A binder at this site has to cover greasy leucine, alanine and tryptophan side chains while accommodating the acids and arginines beside them. The largely helical surface belongs to the bacterial UPF0235 protein WQQ_16460, and the binder is an antibody Fv, numbered sequentially along each chain. Every structure and binding outcome here comes from computation, not experiment.

Target: MSATRLRLRVSPKASSNRLVGWHGEALKLRVTAAPERGKANDAVIGLLAEALDVPRQSITLVHGETAQDKIVEIAALDDGEIKRRITAWL

Starting antibody: VH: EVKLEESGGGLVQPGGSMKLSCATSGFTDDIPRIDWVRQSPEKGLEWVAEIFDKQNGSATYYAESVKGRFTISRDDSKRRVYLQMNTLRAEDTGIYYCTGYDRRLLAYAYWGQGTLVTVSA VL: DVVMTQTPLSLPVSLGNQASISCRSSQSLSRKIFGQVLHWYLQKPGQSPKLLIYKASNRASGVPDRFSGSGSGTDFTLKISRVEAEDLGVYFCSQSAYFPPTFGSGTKLEIK

In silico complex, binder last:
Amino acid sequence: MSATRLRLRVSPKASSNRLVGWHGEALKLRVTAAPERGKANDAVIGLLAEALDVPRQSITLVHGETAQDKIVEIAALDDGEIKRRITAWL
Amino acid sequence: EVKLEESGGGLVQPGGSMKLSCATSGFTDDIPRIDWVRQSPEKGLEWVAEIFDKQNGSATYYAESVKGRFTISRDDSKRRVYLQMNTLRAEDTGIYYCTGYDRRLLAYAYWGQGTLVTVSA
Amino acid sequence: DVVMTQTPLSLPVSLGNQASISCRSSQSLSRKIFGQVLHWYLQKPGQSPKLLIYKASNRASGVPDRFSGSGSGTDFTLKISRVEAEDLGVYFCSQSAYFPPTFGSGTKLEIK
Repeated sequence: MSATRLRLRVSPKASSNRLVGWHGEALKLRVTAAPERGKANDAVIGLLAEALDVPRQSITLVHGETAQDKIVEIAALDDGEIKRRITAWL
Repeated sequence: EVKLEESGGGLVQPGGSMKLSCATSGFTDDIPRIDWVRQSPEKGLEWVAEIFDKQNGSATYYAESVKGRFTISRDDSKRRVYLQMNTLRAEDTGIYYCTGYDRRLLAYAYWGQGTLVTVSA
Repeated sequence: DVVMTQTPLSLPVSLGNQASISCRSSQSLSRKIFGQVLHWYLQKPGQSPKLLIYKASNRASGVPDRFSGSGSGTDFTLKISRVEAEDLGVYFCSQSAYFPPTFGSGTKLEIK
């Protein structure tokens, strides 16, 4: 099973962790964690793992460690299934 | 006021085809995600198919029992959703409801009155 | 698929008395950021189902406050504090926490 890449736009220091919606192929989301290295990224991975119903280790940040525009790689789900699981919560 | 109205049901022989229509009105924005749910005495309420809103690419998903035989589609300009049912089986018999999914509630907030599909030799 | 088990299947009740309906799921319906993704629907005689309670405990618009939902995880309860004739019908629990959405078998509320 190949891994699928997903583009993210992350807004830190929000009032809650939540999925915001799709903007083109990018998923917009908010996290409460400060933009400090590591904290926001952990919150992003946690939020995605919950929404996708996958283990956290299935999700790897592959680009944008310190940026609001990020790319994650998700094991064992194809693009269509990722979109279905995420969109169910929007 | 949101309204959903199903049509197109009736009697059909096994192996036959039928197309259901769901007329929608009263949504202030684009038509939301629409699901078909069926009801039979044997299986109760059973989810059949879903089609997401236009902004989410009108993506479609199906119950395993109907995958490959049924196709859900939408025509947003006519504000209608359709369910094309092919290779019908006796176990497809039931009342078919068109439902409006409310993503804030995560639930089916709107239901039509249903249309009866009977698959019998 | 998540199996939804309702008890009782038939519930005779006198008008004015309390009714209580149970729904159990084969796996937890608690989604940390989404809540308890369990809903209740009422199908009155000759009608289609209508949303009654969403996310375990929230009344849908127009639902009287004699209806209350509670529970979490795998165990959920719908209570009607004082049953009225208009409450008769079949009650279904449903989950949308996991694909595919699934429904309970229903509980028929009847006047005895």

Each design is compared with the parent sequence, the best so far, and its edits are kept only if it improves on that parent.

Would arginine in place of light-chain Ile33 disrupt binding?

Result: Yes, predicted binding suffers. Ile33, in CDR-L1, rests against target Leu47 and Glu50. With arginine the complex cannot be modelled reliably, so the cause is unclear.

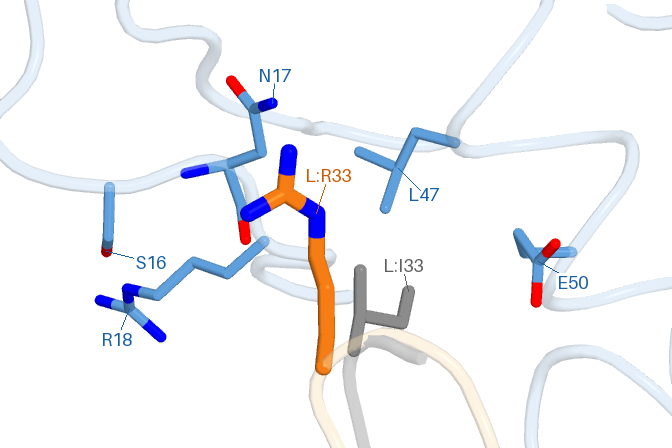
Arginine in place of light-chain Ile33, overlaid on the parent's pose near target Leu47 and Glu50, with the old side chain gray, the new orange and the target blue. These views use one predicted model apiece and draw its polar contacts as dashes; only those that persist from model to model count as bonds in the text.

Is a design with tyrosine in place of heavy-chain Phe52 a better, worse or equivalent binder?

Result: A far better binder, by prediction. The CDR-H2 ring keeps its contact with target Thr87 and adds Ala88. The new hydroxyl shows no hydrogen bond, so the size of the gain is not fully explained. Tyr52 is kept.

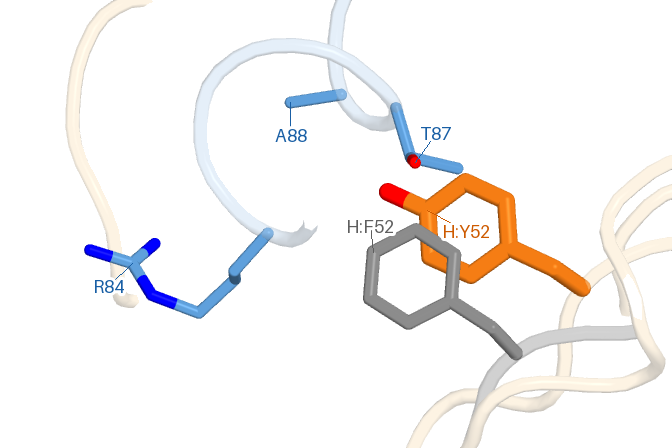
Tyrosine in place of heavy-chain Phe52, with target Arg84, Thr87 and Ala88.

How does serine in place of heavy-chain Pro32 affect the favourability of binding?

Result: Computed favourability goes up. Proline makes no lasting target contact, and serine only grazes target Leu90. A small, less rigid residue may let CDR-H1 settle more comfortably. Ser32 carries forward.

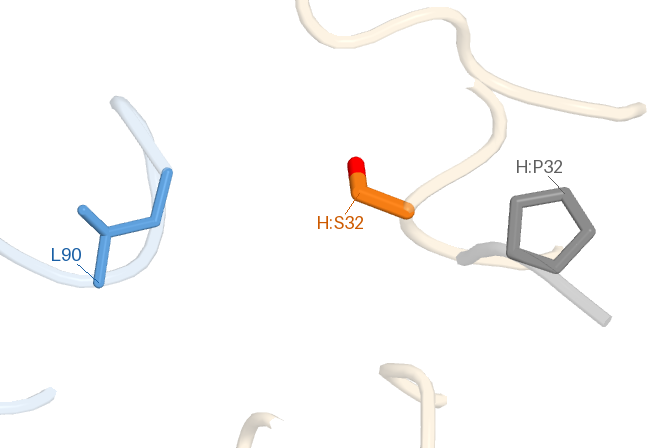
Serine in place of heavy-chain Pro32, with target Leu90.

Does histidine in place of light-chain Tyr98 strengthen binding?

Result: No, predicted binding gets weaker. Tyrosine, in CDR-L3, brushes target Asp53, and the shorter histidine loses even that touch.

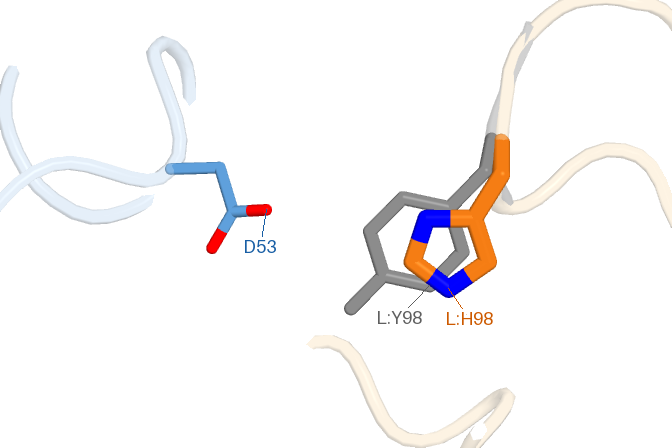
Histidine in place of light-chain Tyr98, with target Asp53.

Good or bad for binding: glutamate in place of heavy-chain Ser32, with isoleucine in place of light-chain Phe34?

Result: Very bad, in the prediction. No dependable binding arrangement emerges. Phe34 lies against target Ala51 and Trp89, which a branched side chain may cover poorly, while glutamate brings charge near target Leu90. Either edit could be responsible.

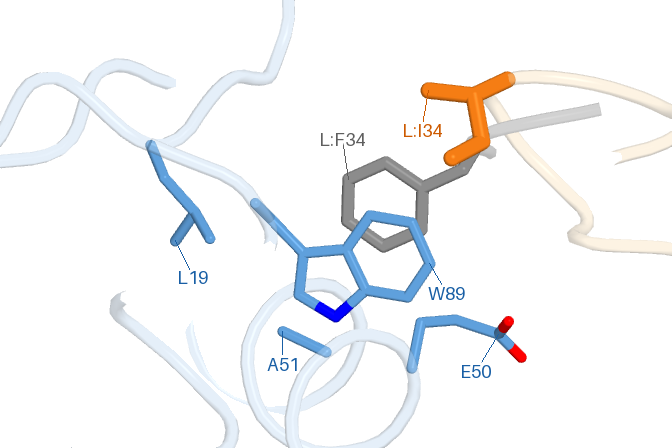
Isoleucine in place of light-chain Phe34, overlaid on the parent's pose near target Ala51 and Trp89.

Would histidine in place of light-chain Ile33 disrupt binding?

Result: Yes, modelled binding weakens. Histidine meets the same target residues, Leu47 and Glu50. It may be burying polar atoms without gaining a hydrogen bond in return.

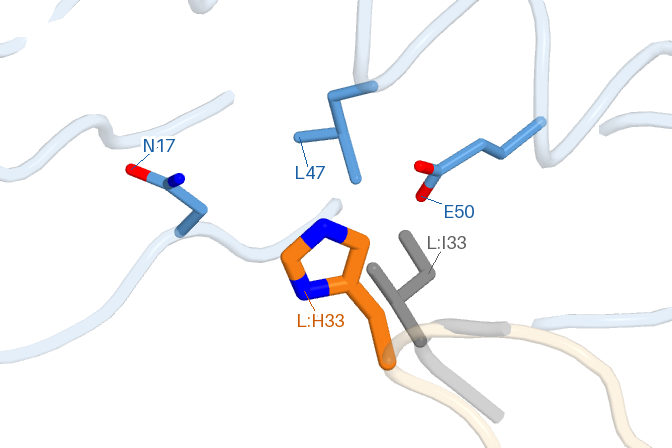
Histidine in place of light-chain Ile33, with target Asn17, Leu47 and Glu50.

Better, worse or equivalent: histidine in place of light-chain Tyr98, with lysine in place of light-chain Phe99?

Result: A much worse predicted binder. His98 now hydrogen-bonds to target Asp53, which light-chain Arg31 also reaches. But where Phe99 offers target Arg84 a neutral ring, lysine sets one positive charge beside another. That repulsion plausibly outweighs the new contacts.

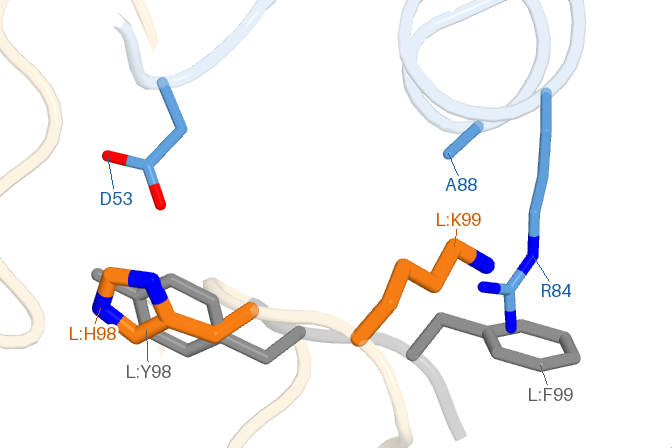
Histidine and lysine in place of light-chain Tyr98 and Phe99, with target Asp53 and Arg84.

How is binding affected by lysine in place of light-chain Arg31, with histidine in place of light-chain Ile33?

Result: Its predicted favourability rises. Lys31 gives up arginine's hydrogen bond to the backbone of target Glu50 but lies against Glu50 and Trp89. His33 keeps target Leu47 and now hydrogen-bonds to Glu50 through both side chain and backbone, while light-chain Lys32 loses its packing there.

Since histidine alone is unfavourable, lysine may let the loop adjust so that the ring finds a polar partner. Both edits join the parent sequence.

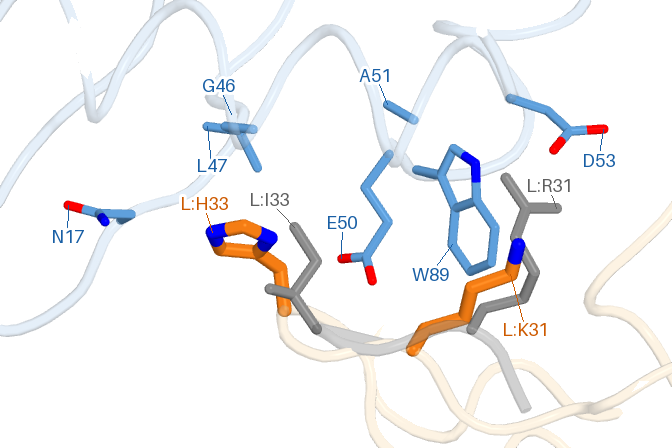
Lysine and histidine in place of light-chain Arg31 and Ile33, with target Leu47, Glu50 and Trp89.

Does phenylalanine in place of heavy-chain Tyr101 strengthen binding?

Result: No, computed binding stays about the same. This CDR-H3 tyrosine only skims target Ala88, and phenylalanine has no persistent contact, so the hydroxyl appears to matter little. Tyr101 stays.

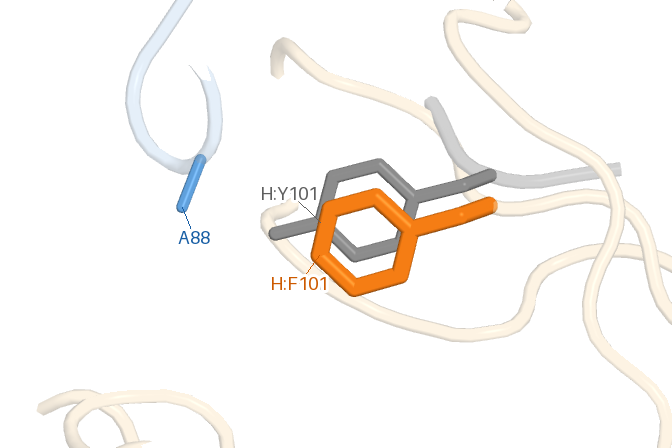
Phenylalanine in place of heavy-chain Tyr101, with target Ala88.

Good or bad for binding: light-chain leucine in place of Val37, histidine in place of Tyr98 and leucine in place of Phe99?

Result: Good, as modelled. Leu37 preserves the contact with target Trp89. His98 sits against target Asp53 and hydrogen-bonds to it. Leu99 spans target Arg84 and Arg85, where phenylalanine meets only Arg84; arginine's hydrocarbon stem can suit a nonpolar neighbour.

Nearby, light-chain Lys31 gains a salt bridge to Asp53 and a hydrogen bond to the Glu50 backbone, and light-chain His33 bonds to target Asn17. No single edit can take the credit, and all three carry forward.

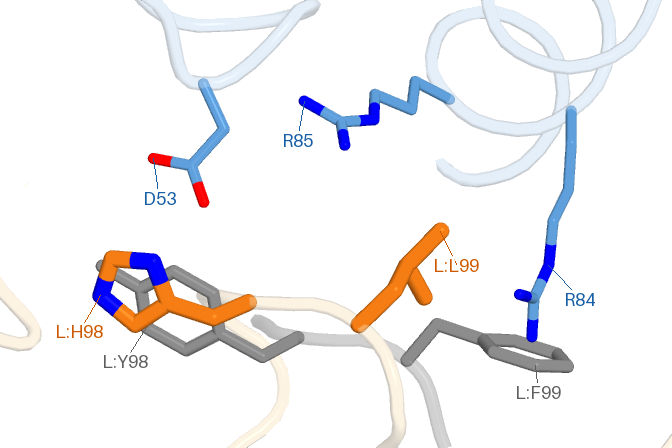
Histidine and leucine in place of light-chain Tyr98 and Phe99, with target Asp53, Arg84 and Arg85.

Would serine in place of light-chain Leu99 disrupt binding?

Result: Yes, binding is expected to weaken. Serine hydrogen-bonds to target Arg84 but gives up leucine's packing against both arginines. Nonpolar coverage seems worth more here than one polar bond.

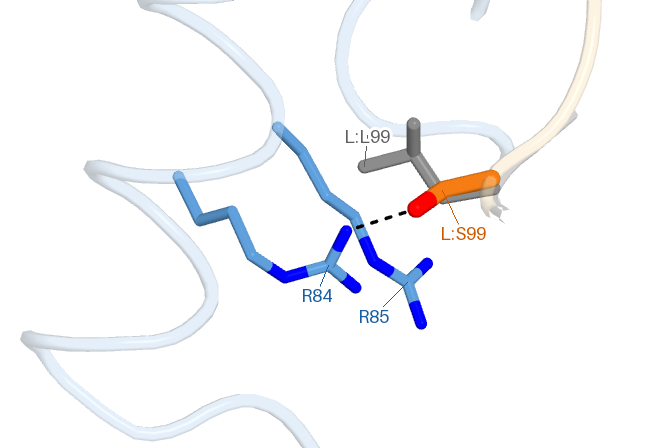
Serine in place of light-chain Leu99, with target Arg84 and Arg85.

Does isoleucine in place of heavy-chain Ser32 make a better, worse or equivalent binder?

Result: A worse binder, by computation. A faint contact with target Leu90 becomes a faint one with Thr87. That explains little, though branched isoleucine, like proline, may restrict the loop.

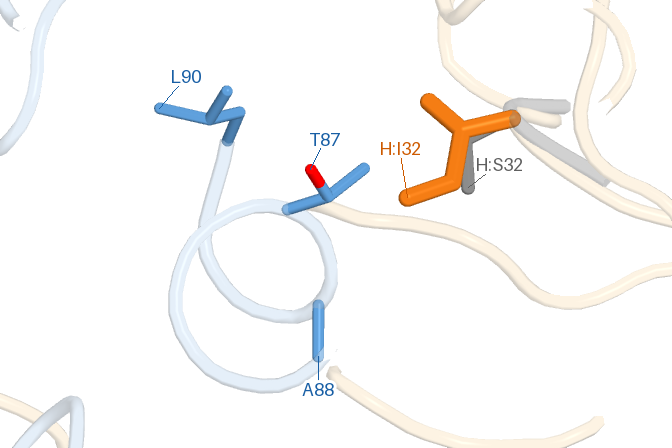
Isoleucine in place of heavy-chain Ser32, with target Thr87, Ala88 and Leu90.

How favourable is binding with tyrosine in place of heavy-chain Glu50, leucine in place of heavy-chain Tyr52 and leucine in place of light-chain Phe34?

Result: Predicted favourability falls sharply. Heavy-chain Glu50 forms a salt bridge with target Arg84, whereas tyrosine just brushes Thr87 and Ala88. Leu52 still meets Thr87. Leu34 holds target Leu47 and Trp89 but loses phenylalanine's contacts with target Glu50 and Ala51.

The antibody also shifts. Its heavy chain gains polar bonds to target Arg18 and Trp22, but heavy-chain Asn56 leaves Thr87, and the light chain loses the Lys31 salt bridge and the His33 bond to Asn17. The blame cannot be divided among the edits.

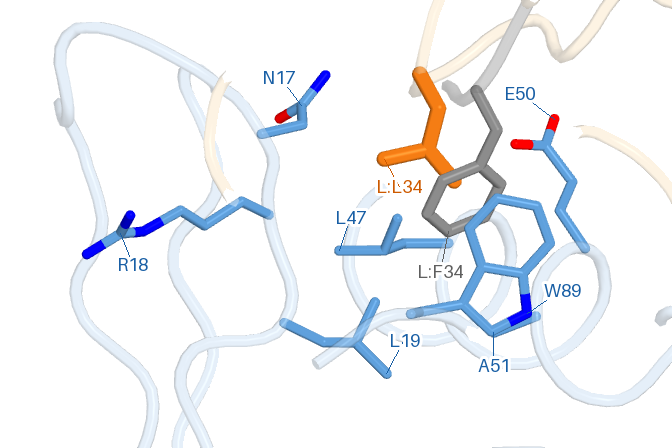
Leucine in place of light-chain Phe34, with target Leu47, Glu50, Ala51 and Trp89.

Does phenylalanine in place of heavy-chain Tyr52, with glutamine in place of heavy-chain Arg103, strengthen binding?

Result: No, modelled binding gets weaker. Phe52 touches target Thr87 and Ala88, while the parent's tyrosine now touches only Thr87, so reaching Ala88 is unlikely to explain tyrosine's earlier advantage. Arg103, in CDR-H3, lies along target Leu90 and bonds to its backbone; the shorter glutamine bonds to the Thr87 backbone instead. Both edits may contribute.

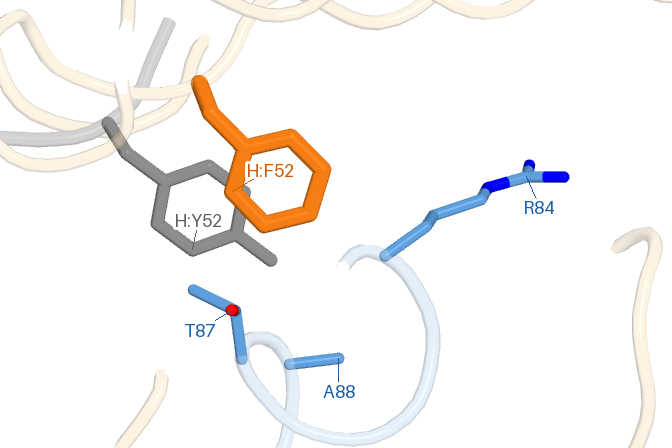
Phenylalanine in place of heavy-chain Tyr52, with target Arg84, Thr87 and Ala88.

Good or bad for binding: aspartate in place of heavy-chain Asn56, with glutamate in place of light-chain Lys31?

Result: Very bad, according to the prediction, which leaves the antibody's placement uncertain. Asn56 rests on target Thr87 in the parent sequence, and Lys31 engages target Glu50, Asp53 and Trp89. Reversing the charge beside two acids is a likely cause, though the aspartate is not tested separately.

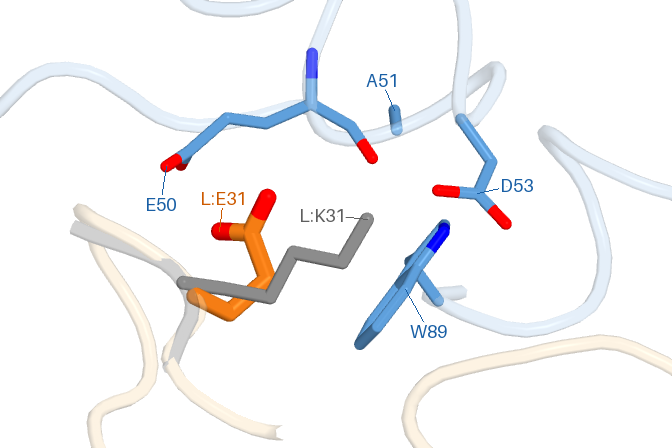
Glutamate in place of light-chain Lys31, overlaid on the parent's pose near target Glu50, Asp53 and Trp89.

The best design overall carries heavy-chain Ser32 and Tyr52 with light-chain Lys31, His33, Leu37, His98 and Leu99. Its interface is modelled with confidence, and its predicted binding is far better than at the start.

Final antibody: VH: EVKLEESGGGLVQPGGSMKLSCATSGFTDDISRIDWVRQSPEKGLEWVAEIYDKQNGSATYYAESVKGRFTISRDDSKRRVYLQMNTLRAEDTGIYYCTGYDRRLLAYAYWGQGTLVTVSA VL: DVVMTQTPLSLPVSLGNQASISCRSSQSLSKKHFGQLLHWYLQKPGQSPKLLIYKASNRASGVPDRFSGSGSGTDFTLKISRVEAEDLGVYFCSQSAHLPPTFGSGTKLEIK

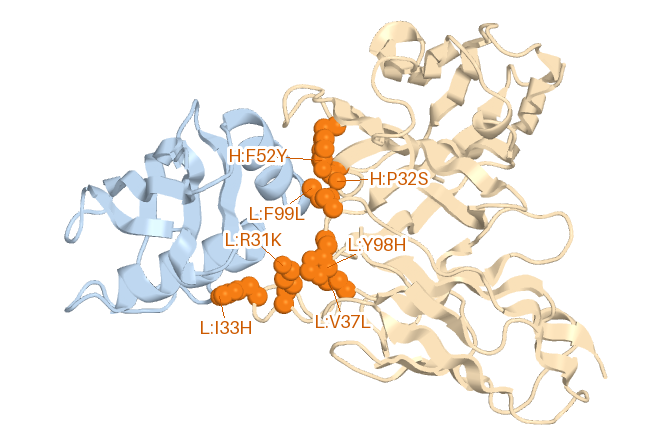
The final complex, with the target pale blue, the antibody pale orange and the edited side chains as orange spheres.

What does this target want from a binder?

The predictions favour nonpolar cover for target Trp89, supplied by light-chain Phe34 and Leu37 and heavy-chain Leu106. Target Glu50 and Asp53 suit a positive charge and hydrogen-bond donors: light-chain Lys31, His33 and His98. Both histidines depend on their company, since each is unfavourable when introduced alone.

Target Arg84 is served by an acid at heavy-chain 50 and packing from heavy-chain Tyr61 and light-chain Leu99. Around target Thr87 and Leu90, the favoured heavy chain has tyrosine at 52, a long arginine at 103 and a small serine at 32.

The predictions argue against arginine at light-chain 33 and trading Leu99's packing for a single hydrogen bond. On the evidence of combined edits, they also discourage removing the Phe34 ring, or placing lysine beside target Arg84 or an acid beside target Glu50 and Asp53.